Engineer: The target is a GntR family transcriptional regulator from Eubacteriales, possibly just one domain of it: MFSIDVSGREPIYIQIEKSIIKFINLGIYEENSPLPSVRSLAMELGINPNTVSKAYRDLEQQGVIYTIAGKGVFVNKTELESVHEKIASQIKAVVSDAKMAGMNKNDVVDIVNGVWRKSDD

The starting binder is a 122-residue nanobody: QVQLQESGGGSVQAGGSLTLSCAASGYTGSIVVMGWFRQAPGKENEGVAAIGTRRGGTTYADSVKGRFTISRDNAKDTVYLRMNSLKPEDTAIYYCASATVFPLTRRLYDYWGQGTQVTVSS

Backbone model:
């Protein structure tokens, strides 16, 4: 379940973006699924509508969501694959850096196992 | 208009198991997420688990990860919550809920069942 951490760990609009991307990646929120309106989500979270608008604009610029005027905001089909490809490239780069820094394979695998054991915050 | 009906609640000893069911009827084609929430005496309503209605992706509260499993029967518009290794702190009224938009909060779930009691004695 999603909750906003107002204590300031991350900007609220980043938390919104990450939560939407996470639920899309988990397969909970699927292609062409409607998102709540900016106003509705801002009311439910008790935050400034401009914060929600920024999150939605950033996601739309990334191709994660799209807008149909008069209809609302929706999950975009093609950006799930693009997000996975981008993340895979980042993982490869970091693992390559770890090798160059002298970490062995087991050290890297132990870190991966640790991430998957940790509950989602 | 969607109607949700829970069943399967009851009393069980700590360490036991129960499976809850939630049957959805009415205009169910617009539902994008179904989930389970619970309210223990003196506590706030909390999300337990949720499932997407097409691909079946799932998420769980930390307190139930590894013990509870949410699943869906596509043919029957029915969602299940299999609860294993139950603890006294799992005692609560369990509510099924559904949403027609991405439900970042529990208030964005549009339809709710009447609740079913789960009691876990030590």
């Amino acid at each position: 379940m999603f909750s906003i951490d107002v204590s300031g760990r991350e900007p609220i609009y980043i938390q919104i973006e990450k939560s939407i991307i996470k639920f899309i990646n988990l397969g909970i929120y699927e292609e062409n699924s409607p998102l709540p309106s900016v106003r509705s989500l801002a009311m439910e979270l008790g935050i400034n509508p401009n914060t929600v608008s920024k999150a939605y604009r950033d996601l739309e610029q990334q191709g994660v969501i799209y807008t149909i005027a008069g209809k609302g905001v929706f999950v975009n089909k093609t950006e799930l694959e693009s997000v996975h490809e981008k993340i895979a490239s980042q993982i490869k780069a970091v693992v390559s850096d770890a090798k160059m820094a002298g970490m062995n394979k087991n050290d890297v695998v132990d870190i991966v196992n640790g991430v998957w054991r940790k509950s989602d915050d | 208009q969607v109607q949700l009906q829970e069943s399967g609640g009851g009393s069980v000893q700590a360490g036991g198991s129960l499976t809850l069911s939630c049957a959805a009827s009415g205009y169910t084609g617009s539902i994008v997420v179904m989930g389970w929430f619970r309210q223990a005496p003196g506590k706030e309503n909390e999300g337990v688990a949720a499932i997407g209605t097409r691909r079946g992706g799932t998420t769980y509260a930390d307190s139930v990860k590894g013990r509870f499993t949410i699943s869906r029967d596509n043919a029957k518009d029915t969602v299940y919550l299999r609860m294993n290794s139950l603890k006294p702190e799992d005692t609560a009224i369990y509510y099924c809920a559904s949403a027609t938009v991405f439900p970042l909060t529990r208030r964005l779930y549009d339809y709710w069942g009447q609740g079913t009691q789960v009691t876990v004695s030590s």

How does it sit?

Analyst: It has no reliably predicted placement on the target. Every structure and outcome here is computed, with no experiment behind it. Residues are numbered straight along each chain, without an antibody scheme.

Engineer: Does Phe102Trp, in the binder's CDR3, improve binding?

Analyst: No, it is a predicted regression. Neither version settles into a dependable pose, so no contact explains why the larger ring fares worse. Phe102 stays.

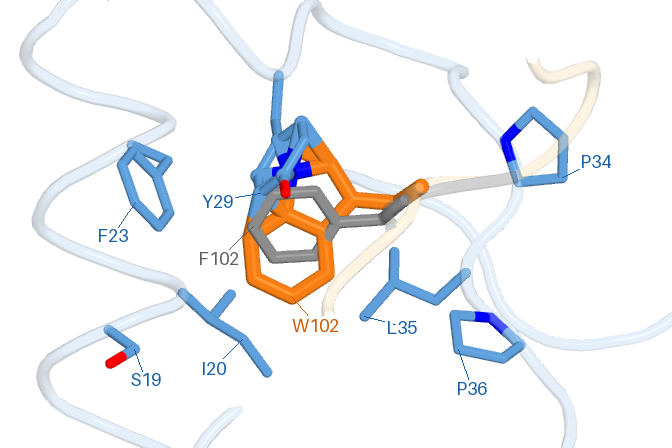
The binder's Phe102Trp near the target's Tyr29, Pro34 and Pro36, with the old side chain gray, the new one orange and target residues blue. In every panel, a dashed line is a polar contact in that particular model; some don't hold up in repeat predictions, and the text doesn't count them.

Engineer: Explain what Arg107Lys, also in CDR3, does to binding.

Analyst: It leaves predicted binding about the same. The swap preserves the positive charge, and the pose remains uncertain. Arg107 is kept.

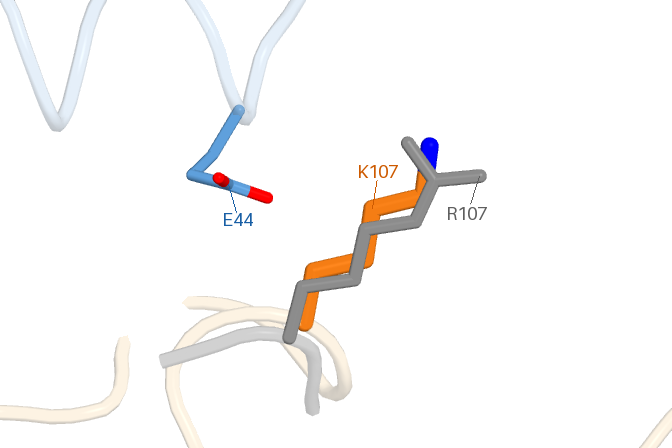
Arg107Lys beside the target's Glu44.

Engineer: What's the verdict on Gly52Glu, in CDR2?

Analyst: Unfavorable: weaker predicted binding. It adds bulk and charge where there was no side chain, but without a trustworthy pose the cause is unclear. The starting design stands.

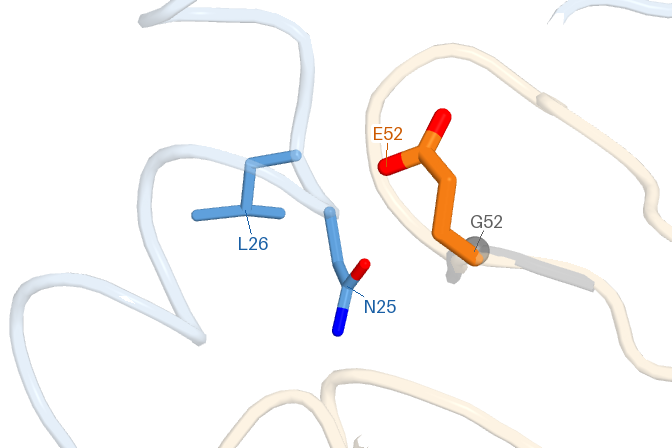
Gly52Glu near the target's Asn25 and Leu26, with the old binder laid onto the new pose.

Engineer: Is Tyr109Phe, in CDR3, an improvement?

Analyst: Yes, a predicted improvement. The binder now takes a defined position, with its Phe109 against the target's Phe2. Removing the hydroxyl plausibly makes the ring a better partner for that nonpolar neighbor. This becomes the best design so far.

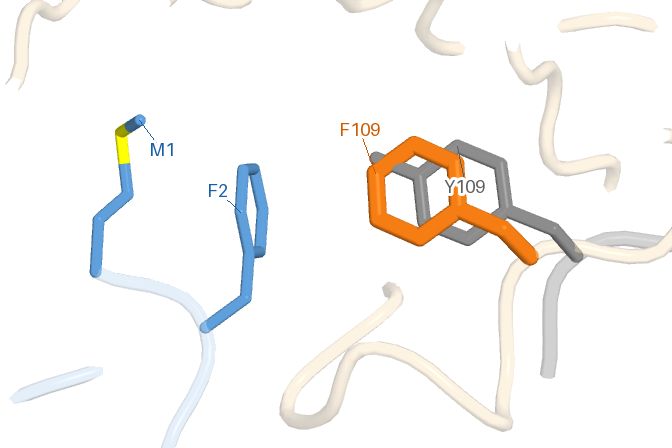
Tyr109Phe with the target's Met1 and Phe2.

Engineer: What does Gly52Asp do to that design?

Analyst: It severely impairs predicted binding and is dropped. The binder's Gly52 just grazes the target's Ile28 and Glu30, and with aspartate the pose becomes unreliable. Crowding or repulsion from Glu30 could be responsible.

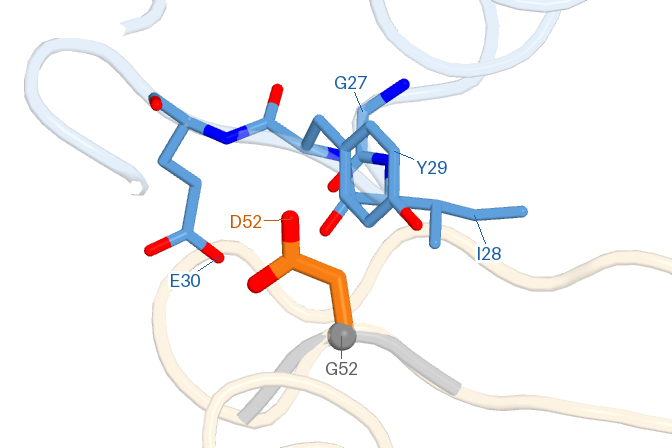
Gly52Asp near the target's Ile28 and Glu30, with the variant laid onto the earlier design's pose.

Engineer: And the verdict on Gly52Gln?

Analyst: Unfavorable: much weaker predicted binding, and again the defined pose is lost. Glutamine is neutral, so charge alone cannot explain the results here. All three replacements add a side chain, which suggests that the spot needs glycine's small size or backbone flexibility. Gly52 stays.

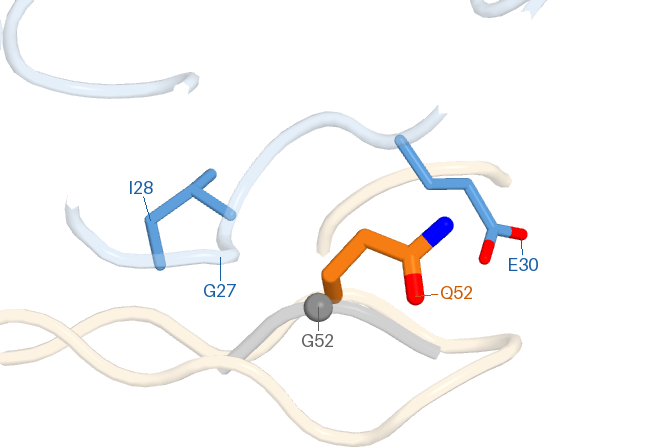
Gly52Gln with the target's Gly27, Ile28 and Glu30.

Engineer: Does Thr105Tyr, in CDR3, make a better binder?

Analyst: No, the prediction is a regression. The binder's Thr105 hydrogen-bonds to the target's Glu44 and rests against it, whereas tyrosine lies against the target's Ser3 and Leu45. The binder also loses Leu104's backbone hydrogen bond with target Ser3 and Arg107's contact with Glu44, while its Asp62 comes near the like-charged target Asp121. The large ring seems to disturb the loop's seating, so threonine stays.

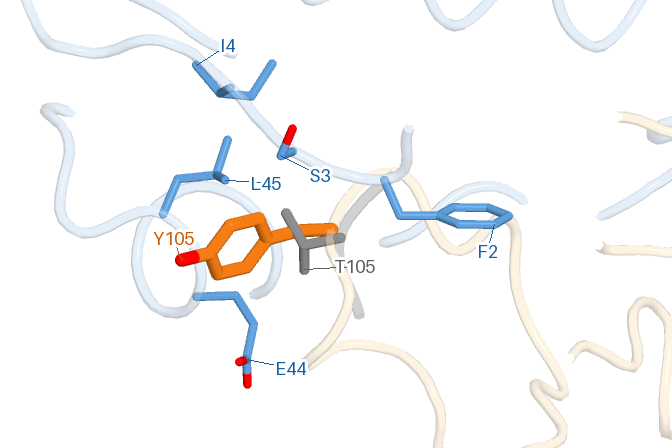
Thr105Tyr with the target's Ser3, Glu44 and Leu45.

Engineer: Explain the effect of Val33Asn, in CDR1.

Analyst: It impairs predicted binding and is discarded. The binder's Val33 nestles against the target's Ile28 and Tyr29, but asparagine leaves no dependable pose. A polar amide is probably a poor match for that greasy patch.

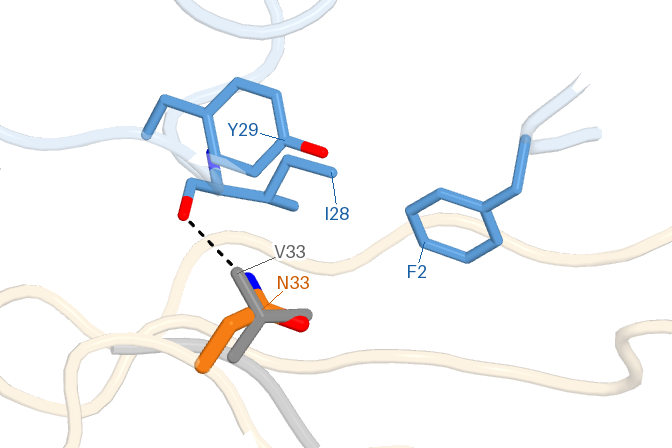
Val33Asn with the target's Phe2, Ile28 and Tyr29.

Engineer: What's the verdict on Leu104Met, in CDR3?

Analyst: Indifferent: no real change in predicted binding. Both side chains lie against the target's Ile16, Ile20 and Leu41, and both keep the backbone hydrogen bond with its Ser3. This hydrophobic pocket apparently accepts either shape. Leu104 remains.

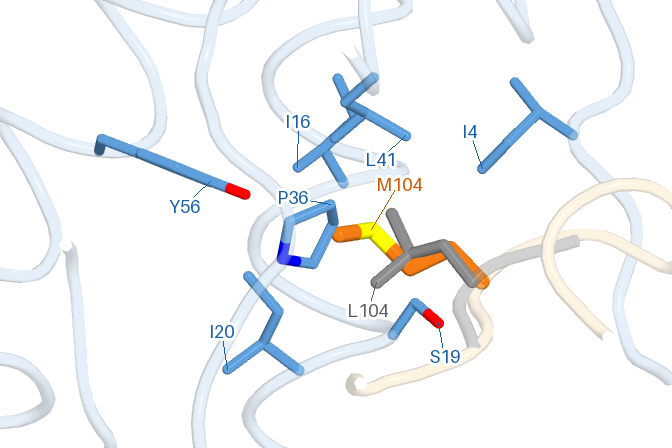
Leu104Met among the target's Ile16, Ile20 and Leu41.

Engineer: Does Leu108Met, further along that loop, improve binding?

Analyst: Yes, it is a computed improvement. Methionine touches the target's Pro36 and Glu44, just as leucine does, but the backbone of the binder's Pro103 gains a hydrogen bond to the target's Tyr29. The unbranched, flexible side chain may let the loop settle better. Met108 joins Phe109 in the best design so far.

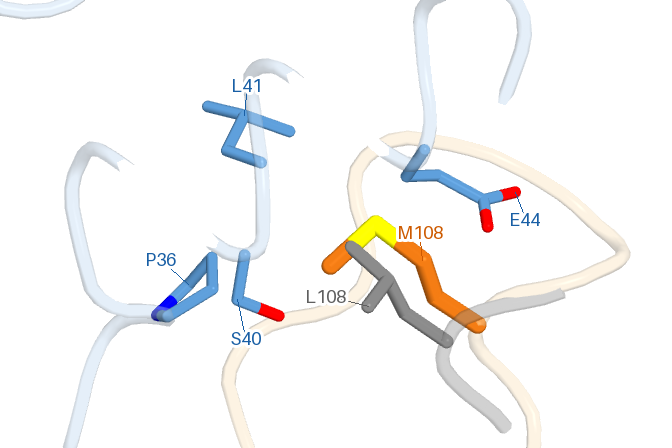
Leu108Met with the target's Pro36, Leu41 and Glu44.

Engineer: What does Pro103Tyr do?

Analyst: It greatly impairs predicted binding, leaving the placement uncertain. Besides its bond to the target's Tyr29, the binder's Pro103 presses against the target's Phe2. Proline is compact and restricts the backbone, so tyrosine may both crowd the site and loosen CDR3. Proline is kept.

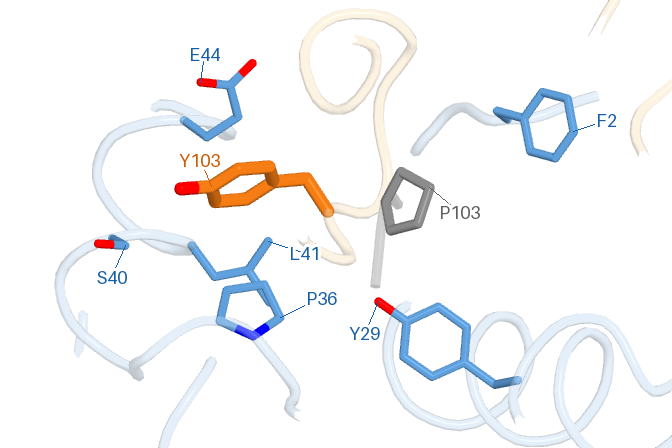
Pro103Tyr with the target's Phe2, Tyr29 and Pro36.

Engineer: What's the verdict on Gly57Glu, in CDR2?

Analyst: Unfavorable: weaker modelled binding. Glycine only brushes the target's Leu26, Gly27 and Ile28, while glutamate sits against the latter two. The binder's Phe102 also gains contact with target Ile24 and Val75, and its Leu104 with target Phe23. These gains do not explain the decline, though a charge against a nonpolar surface may be costly. Gly57 stays.

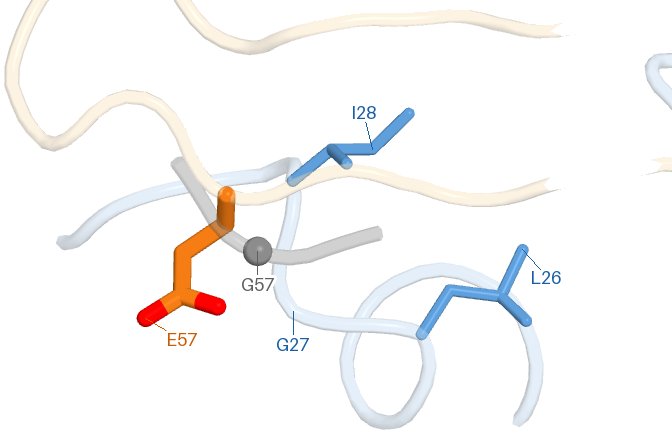
Gly57Glu with the target's Leu26, Gly27 and Ile28.

Engineer: Is Phe109Tyr, restoring the original residue, an improvement?

Analyst: No, a predicted regression. Tyrosine only skims the target's Met1 and Phe2. The binder's Pro103 loses its contact with Phe2, and its Arg106 loses a backbone hydrogen bond to that residue. New contacts, from binder Phe37 and Ala50 to target Met1 and from binder Phe102 to target Val75, do not compensate. The hydroxyl seems to unsettle the grip on Phe2, so Phe109 stays.

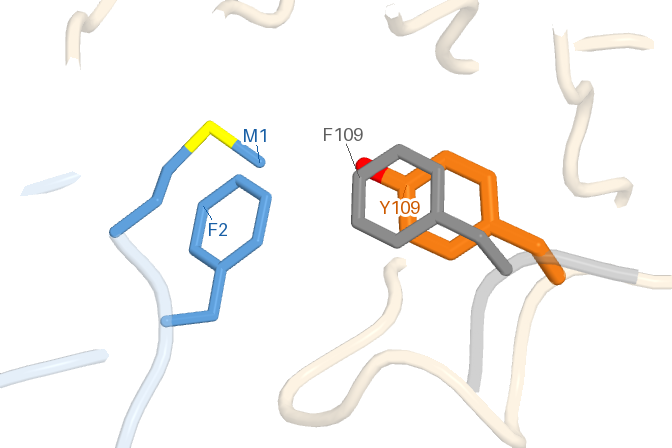
Phe109Tyr beside the target's Met1 and Phe2.

Engineer: Explain what Phe102Asn does to binding.

Analyst: It greatly enhances predicted binding. The binder's Phe102 simply leans on the target's Tyr29. Asparagine keeps that contact, fits against the target's Pro34 and hydrogen-bonds to its Ser33. It also bonds to Pro34's backbone through both its own backbone and its side chain. The binder's Leu104 gains contact with target Ile16 and Pro36.

A small amide appears to satisfy polar groups on this target loop that neither phenylalanine's nor tryptophan's ring suits. Asn102 is carried into the best design so far.

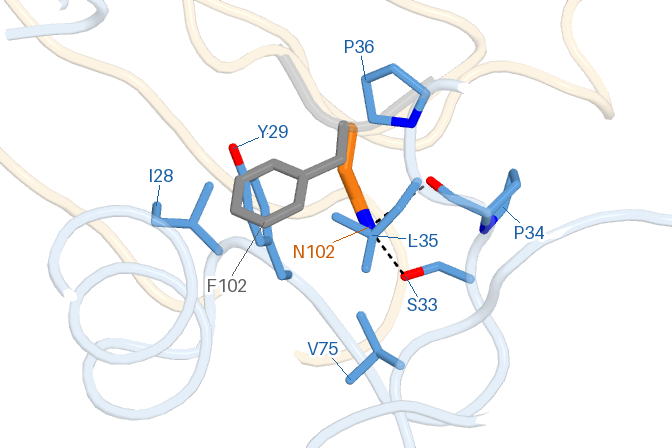
Phe102Asn with the target's Tyr29, Ser33 and Pro34.

Engineer: What's the verdict on Arg106Met, in CDR3?

Analyst: Indifferent: predicted binding hardly moves. Either residue makes a backbone-to-backbone hydrogen bond with the target's Phe2, which probably explains why the side chain matters little. Arg106 is retained.

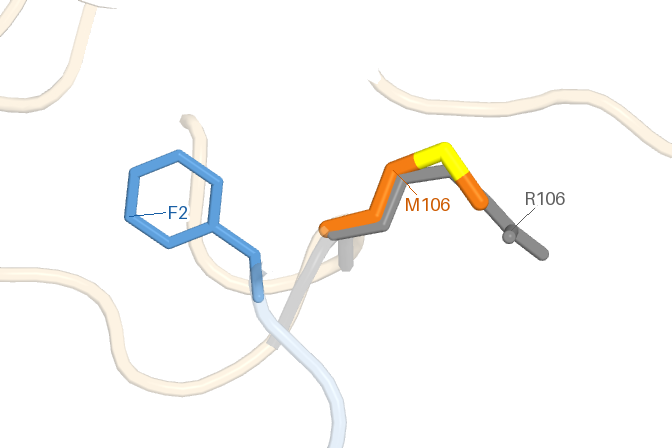
Arg106Met next to the target's Phe2.

Engineer: Does Thr59Val, in CDR2, improve binding?

Analyst: No; predicted binding is neither better nor worse. Threonine touches the target's Ile28, and the similarly shaped valine also reaches its Met1, Phe23 and Leu26. The wider nonpolar contact brings no clear benefit, so Thr59 stays.

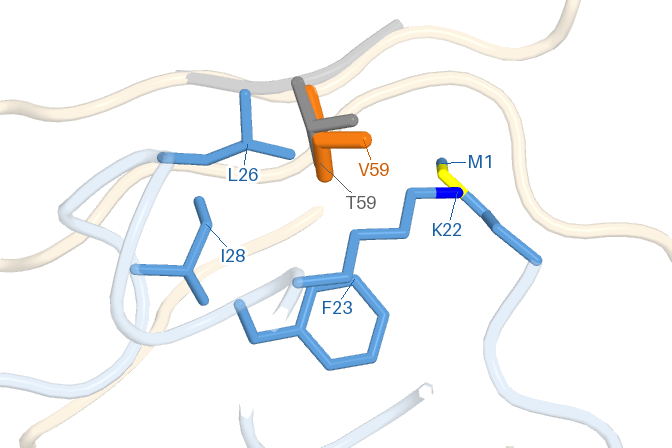
Thr59Val with the target's Met1, Phe23, Leu26 and Ile28.

Engineer: What does Val33Ile do?

Analyst: It leaves computed binding essentially unchanged. In this design the binder's Val33 touches the target's Ile28. Isoleucine adds contact with the target's Tyr29, and binder Thr59 picks up target Met1. Taken with the asparagine result, this suggests that nonpolar character matters more here than exact size. Val33 is kept.

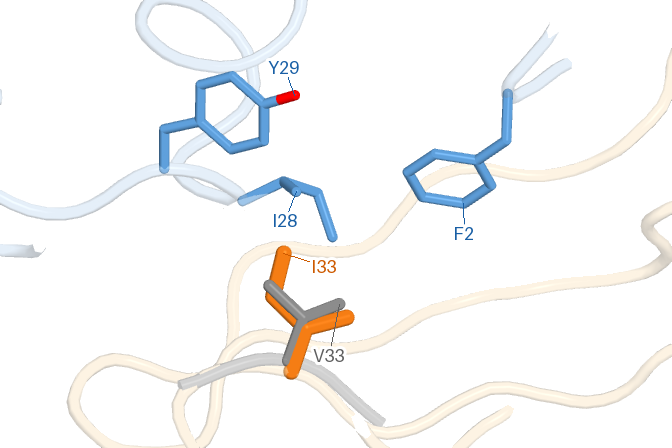
Val33Ile with the target's Phe2, Ile28 and Tyr29.

Engineer: And the verdict on Thr58Leu, in CDR2?

Analyst: Indifferent: no real predicted change. Both residues make only glancing contact with the target's Leu26 and Ile28, so the position probably contributes little. Thr58 stays.

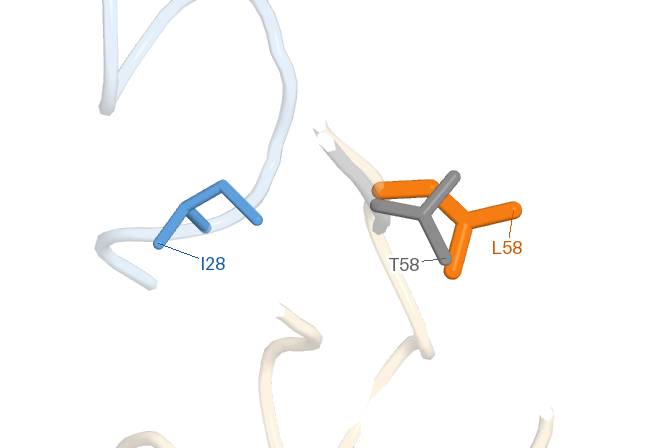
Thr58Leu near the target's Ile28.

Engineer: Which design comes out best overall?

Analyst: The one carrying Tyr109Phe, Leu108Met and Phe102Asn, all in CDR3. Its predicted binding is far better than the start's, and its interface is modelled with confidence.

Its sequence is: QVQLQESGGGSVQAGGSLTLSCAASGYTGSIVVMGWFRQAPGKENEGVAAIGTRRGGTTYADSVKGRFTISRDNAKDTVYLRMNSLKPEDTAIYYCASATVNPLTRRMFDYWGQGTQVTVSS

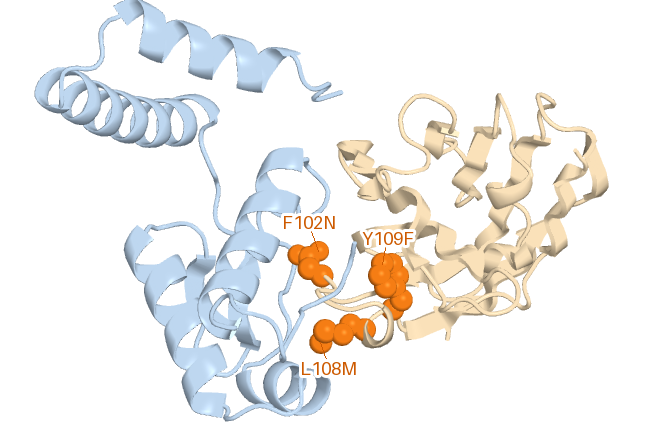
The final complex, with the target pale blue, the binder pale orange and the side chains that differ from the start as orange spheres.

Engineer: So what does this target want from a binder?

Analyst: The predictions favor a CDR3 that combines hydrophobic packing with backbone hydrogen bonds. The target's Phe2 takes nonpolar partners, notably the binder's Pro103 and Phe109. Its Ile16, Ile20 and Leu41 accept leucine or methionine at binder position 104, and its Pro36 lies against the binder's Val101 and Met108. The backbones of binder residues 104 and 106 pair with target Ser3 and Phe2.

The polar spots favor matching partners. The binder's small Asn102 bonds to target Ser33 and Pro34, while target Glu44 takes a hydrogen bond from binder Thr105 and a salt bridge from binder Arg107. Outside CDR3, valine or isoleucine at binder position 33 covers target Ile28. The backbones of binder Arg54 and Arg55 bond to target Glu30, though no round tests those positions.

On the binder, the predictions argue against aromatic rings at 102, tyrosine at 103, 105 or 109, asparagine at 33, glutamate at 57 and every replacement tried for Gly52. Positions 58, 59 and 106 tolerate the swaps tried, and extra contacts alone do not guarantee stronger predicted binding.